The binder covers a largely helical, highly charged surface of a VapC family toxin from Methylibium sp., a member of a type II toxin-antitoxin system. One helix, bearing arginines, a glutamine, a glutamate and a tyrosine, runs through the middle of this surface, flanked by the N-terminus and by the end of another helix with its adjoining loop and strand.

Target sequence: MKRYLLDTHILIWALTQPRRLSTRARQVLEYEDVHVSVLSLWEMLVKQERRRLPLPDGSLVNVVEKAGARWLALHPAHAEAGLSLGALHGDPIDRMLVGTARVERMVLMTRDEQILERAAPILGELLMEA

Starting antibody Fv: VH: DVQLQESGPSLVKPSQTLSLTCSVTGDSVKENLWSWIRKFPGNRLEYMGYVNQDGEIYYNPSLKSRISITRDTSKNQYYLDLNSVTTEDTATYYCANMIKPYWGQGTLVTVSA VL: DIVLTQSPATLSVTPGNSVSLSCRASQSVYARLHWYQQKSHESPRLLIKFASNLMSGIPSRFSGSGSGTDFTLSINSVETEDFGMYFCQQNDKRPLTFGGGTKLEIK

All structures and binding outcomes described here come from computational prediction rather than measurement. Numbering is sequential along each chain; binder residues are marked heavy or light, and unmarked residues belong to the target. Each round is compared with the parent sequence, the best design up to that point.

The first round makes the CDR-H3 substitution heavy I99K, which is predicted to be severely damaging. The isoleucine rests against R26, Q27, E30 and Y31 on the central helix, whereas the lysine variant cannot be placed reliably on the target. Lysine probably fills this site poorly and brings an unwelcome positive charge close to R26.

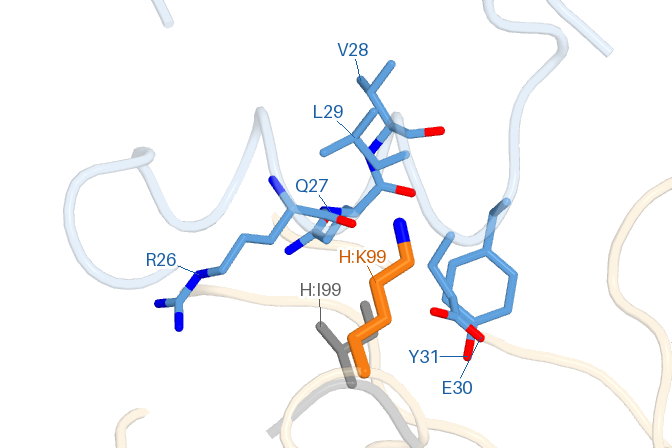
Heavy I99K near target R26 to Y31, with the variant laid onto the parent pose; in the close-ups, old side chains are gray, new ones orange and target residues blue. Here and below, any dashes link polar atoms that lie close in one sampled model; the text goes by what most predictions agree on, which may be fewer bonds.

At the same position, heavy I99M is predicted to diminish binding. Methionine still touches E30 and Y31, and its backbone hydrogen-bonds to Y31, but it no longer reaches R26 or Q27. Despite new contacts nearby, heavy L33 leaves Q27 and light H34 loses its hydrogen bond to E30. Hydrophobicity alone seems insufficient, and the branched shape of isoleucine may matter.

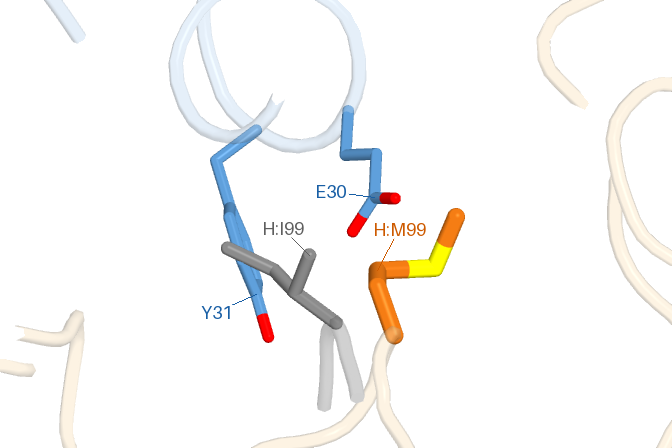
Heavy I99M beside target E30 and Y31, with the parent laid onto the new pose.

In CDR-H2, heavy Q53L is predicted to boost binding. Glutamine hydrogen-bonds to Q27; leucine gives up that bond and lies against R24. The arginine stem offers a nonpolar surface, and covering it may be worth more than a hydrogen bond that competes with water. Heavy L53 enters the parent sequence.

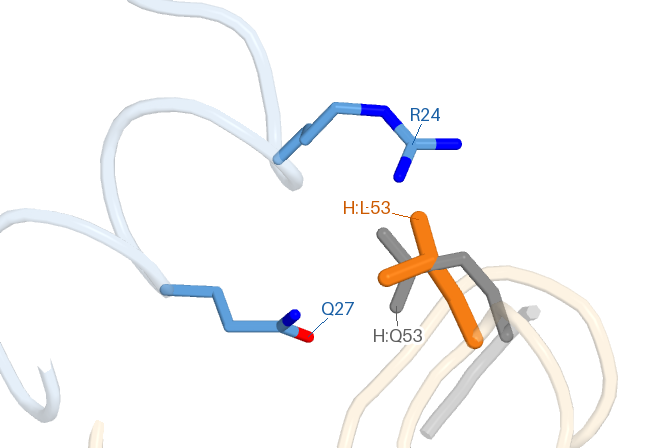
Heavy Q53L with target R24 and Q27.

For heavy L53Y, the predicted effect is strongly negative. Tyrosine also contacts R24, but the neighboring heavy D54 loses its salt bridge to that arginine, and heavy E56 approaches the similarly charged E32. The larger ring plausibly unsettles the surrounding loop.

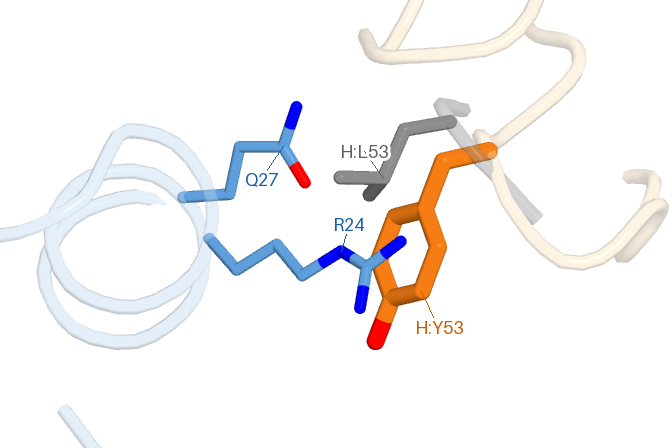
Heavy L53Y with target R24 and Q27.

The next round combines heavy L53Q with light D92K and is predicted to be highly deleterious. No dependable pose emerges. The heavy substitution removes the leucine from R24, while the light one replaces the CDR-L3 salt bridge partner of R70 with a positive charge. Since the starting design adopts a pose with heavy Q53, the charge reversal is the likelier source of this disruption.

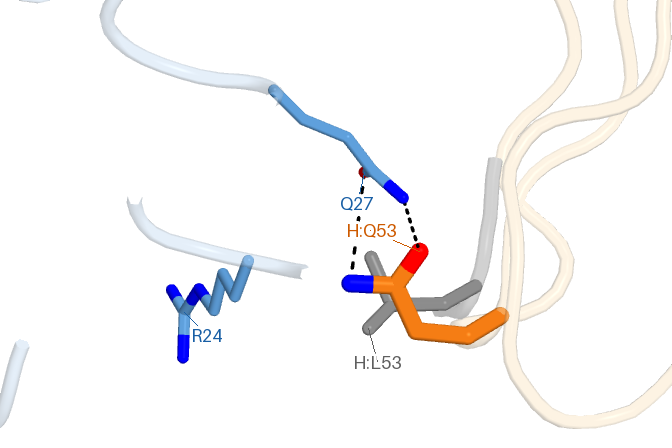
Heavy L53Q with target R24 and Q27.

Heavy D54Y is predicted to diminish binding sharply. The aspartate forms a salt bridge with R24, and with tyrosine in its place the binding arrangement becomes uncertain. A small acid appears to suit this arginine much better than a bulky, neutral ring.

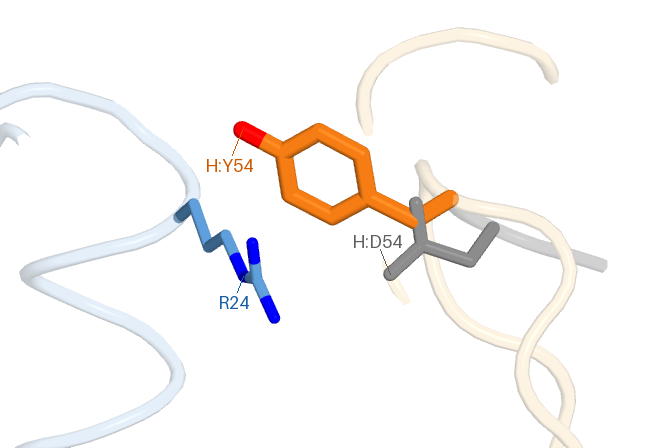
Heavy D54Y with target R24.

Together, heavy K100E and light Y30M are predicted to be beneficial. The CDR-H3 lysine only grazes R26, a residue of the same charge, whereas glutamate forms salt bridges with both R19 and R26. In CDR-L1, methionine preserves the contact that tyrosine makes with R70. Elsewhere, heavy Y47 gains a hydrogen bond to Y31 and light R94 loses its salt bridge to E32. Better charge complementarity is an attractive explanation, although neither substitution is tested alone. Both are carried forward.

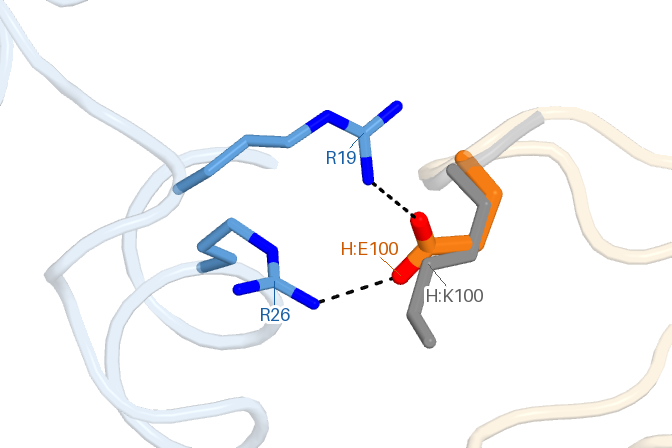
Heavy K100E with target R19 and R26.

Pairing heavy N52D with heavy E56D has a negative predicted effect. The asparagine sits against Q27, but its acidic replacement lies near E32, where repulsion is possible. At heavy position 56, the shorter acid retains the salt bridge to K2. Across the interface, light R94 regains E32, while light A31 and light S67 lose E65 and light F50 loses K66. The added charge may shift the Fv, though the two substitutions cannot be judged separately.

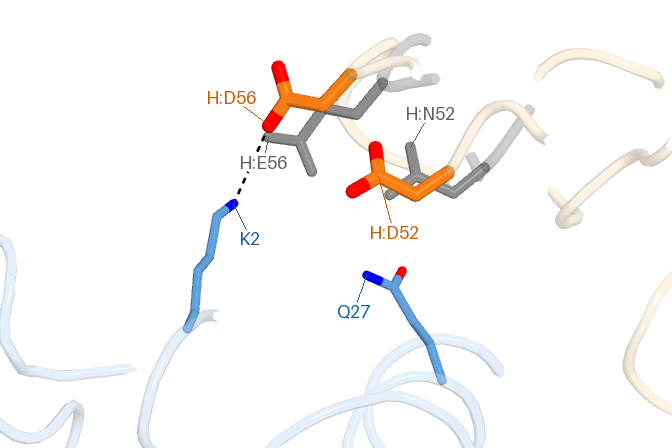
Heavy N52D and heavy E56D with target K2 and Q27.

Heavy Y50D is predicted to be very damaging. This CDR-H2 tyrosine lies against Y31, and aspartate makes no lasting contact with the target. The hydrogen bond from heavy Y47 to Y31 and the salt bridge from heavy E56 to K2 also disappear, suggesting that the ring both covers Y31 and helps position its neighbors.

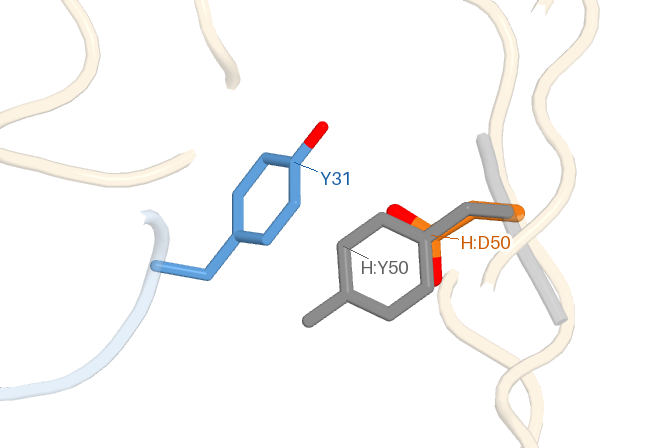
Heavy Y50D with target Y31.

In CDR-L1, light R32Y has a strongly negative predicted effect. The arginine hydrogen-bonds to the backbone of L29, E30, E32 and G68 and also rests on G68; the tyrosine variant yields no trustworthy pose. A guanidinium group can donate hydrogen bonds to several carbonyls at once, which a tyrosine hydroxyl cannot reproduce.

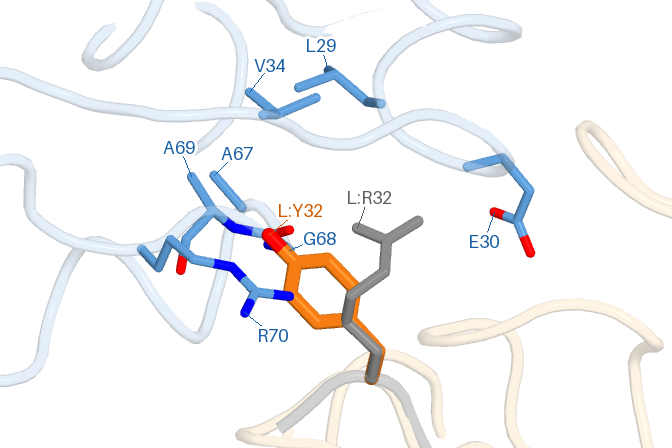
Light R32Y near target L29, E30, V34 and A67 to R70, with the variant laid onto the parent pose.

Light F50H with light N91G is predicted to diminish binding greatly. The CDR-L2 phenylalanine spans K66, A67 and G68. Histidine keeps the G68 contact and hydrogen-bonds to E30 and the K66 backbone, but loses A67. Glycine, lacking a side chain, gives up the hydrogen bond from light N91 to E30, and heavy-chain contacts with Y31, Q27 and K2 are lost too. The new polar bonds apparently fail to compensate, and either substitution could be responsible.

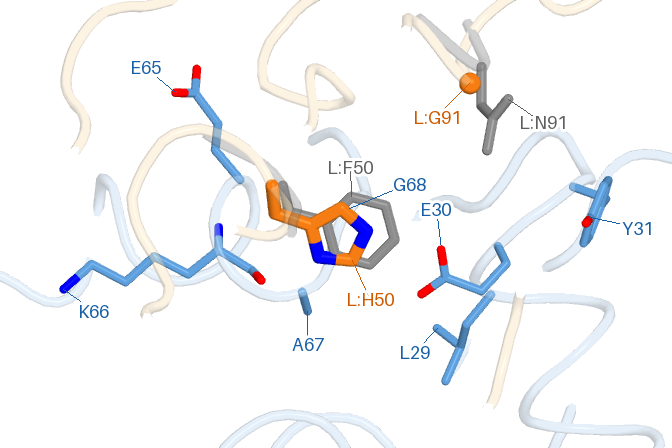
Light F50H and light N91G with target L29 to Y31 and E65 to G68.

Combining heavy L53Y with light N53Y is predicted to be markedly deleterious. The heavy tyrosine touches R24 and Q27, as leucine does in the current parent sequence, but the salt bridge from heavy D54 to R24 is again lost. The light tyrosine finds no stable partner, whereas asparagine hydrogen-bonds to the K66 backbone. The earlier result for heavy L53Y suggests that it could account for much of the decline, leaving the cost of light N53Y unclear.

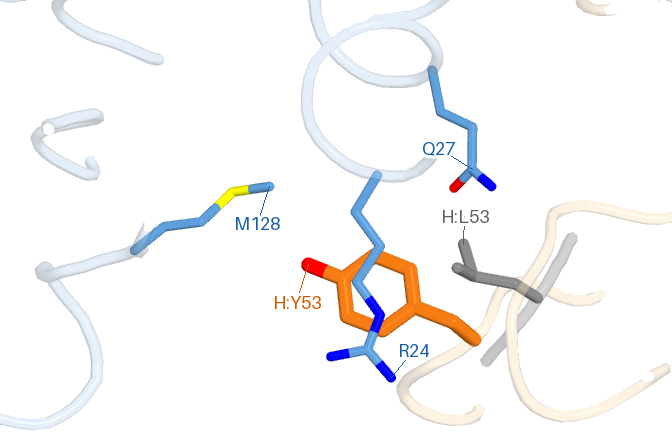
Heavy L53Y with target R24, Q27 and M128.

For light R32N together with light N91Y, the predicted effect is strongly negative. Asparagine is probably too short to span the backbone groups reached by the arginine, and tyrosine puts a large ring where light N91 hydrogen-bonds to E30. The variant has no reliable pose, so the individual contributions remain unresolved.

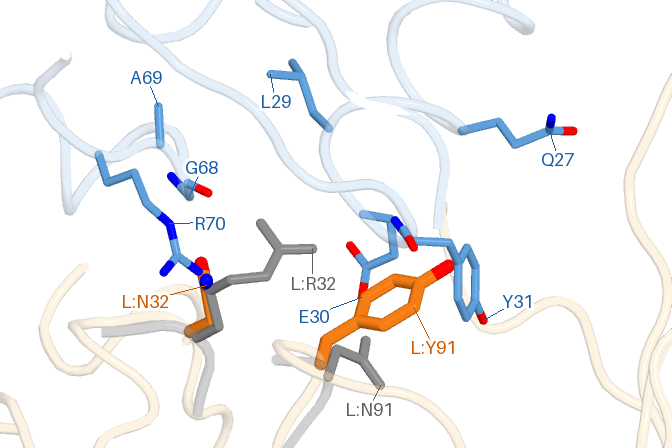
Light R32N and light N91Y near target Q27, L29 to Y31 and G68 to R70, with the variant laid onto the parent pose.

Light R32L paired with light L96F is predicted to be severely damaging. At light position 32, leucine maintains the G68 contact but cannot supply the arginine's hydrogen bonds. At light position 96, phenylalanine touches Y31 as its predecessor does. Light H34 and heavy Y47 also lose their hydrogen bonds to E30 and Y31. Removal of the arginine is the likelier cause, given light R32Y, although the larger ring may contribute.

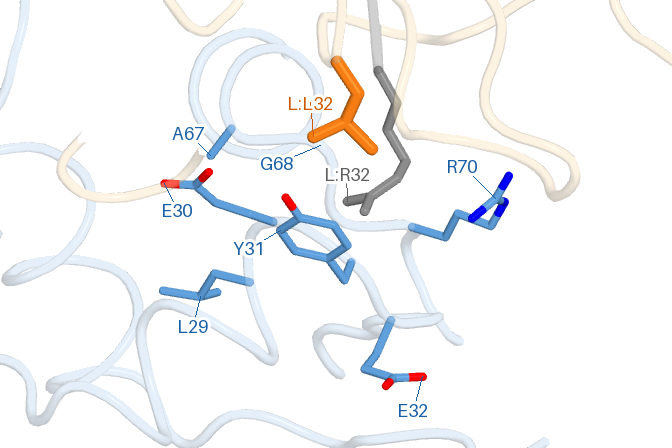
Light R32L with target L29 to E32, A67, G68 and R70.

The best design overall carries heavy Q53L, heavy K100E and light Y30M. It is predicted to bind much better than the starting Fv, and its interface is modelled with confidence.

Final sequence: VH: DVQLQESGPSLVKPSQTLSLTCSVTGDSVKENLWSWIRKFPGNRLEYMGYVNLDGEIYYNPSLKSRISITRDTSKNQYYLDLNSVTTEDTATYYCANMIEPYWGQGTLVTVSA VL: DIVLTQSPATLSVTPGNSVSLSCRASQSVMARLHWYQQKSHESPRLLIKFASNLMSGIPSRFSGSGSGTDFTLSINSVETEDFGMYFCQQNDKRPLTFGGGTKLEIK

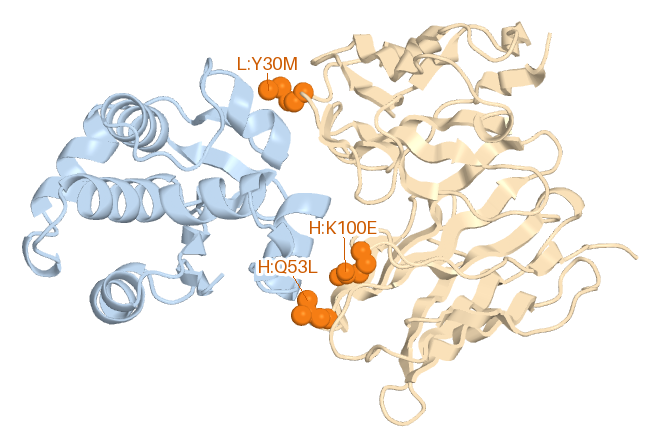
The final complex, with the target pale blue, the binder pale orange and side chains that differ from the start shown as orange spheres.

Against this target, the predictions favor a closely fitting nonpolar center bordered by complementary charges. The central helix is best met by branched aliphatic side chains, with isoleucine at heavy 99 and leucine at heavy 53, and by tyrosine at heavy 50 against Y31. Light 32 calls for arginine to engage the exposed backbone around L29 to E32 and G68. Acids suit the basic rim: heavy D54 faces R24 and, on evidence from paired substitutions, heavy E100 faces R19 and R26 and light D92 faces R70. Light F50, N53 and N91 are worth retaining, although each is changed only in combination. The predictions disfavor positive charge beside the target's arginines, an additional acid near E32, tyrosine at heavy 53 or 54, and every tested replacement of light R32.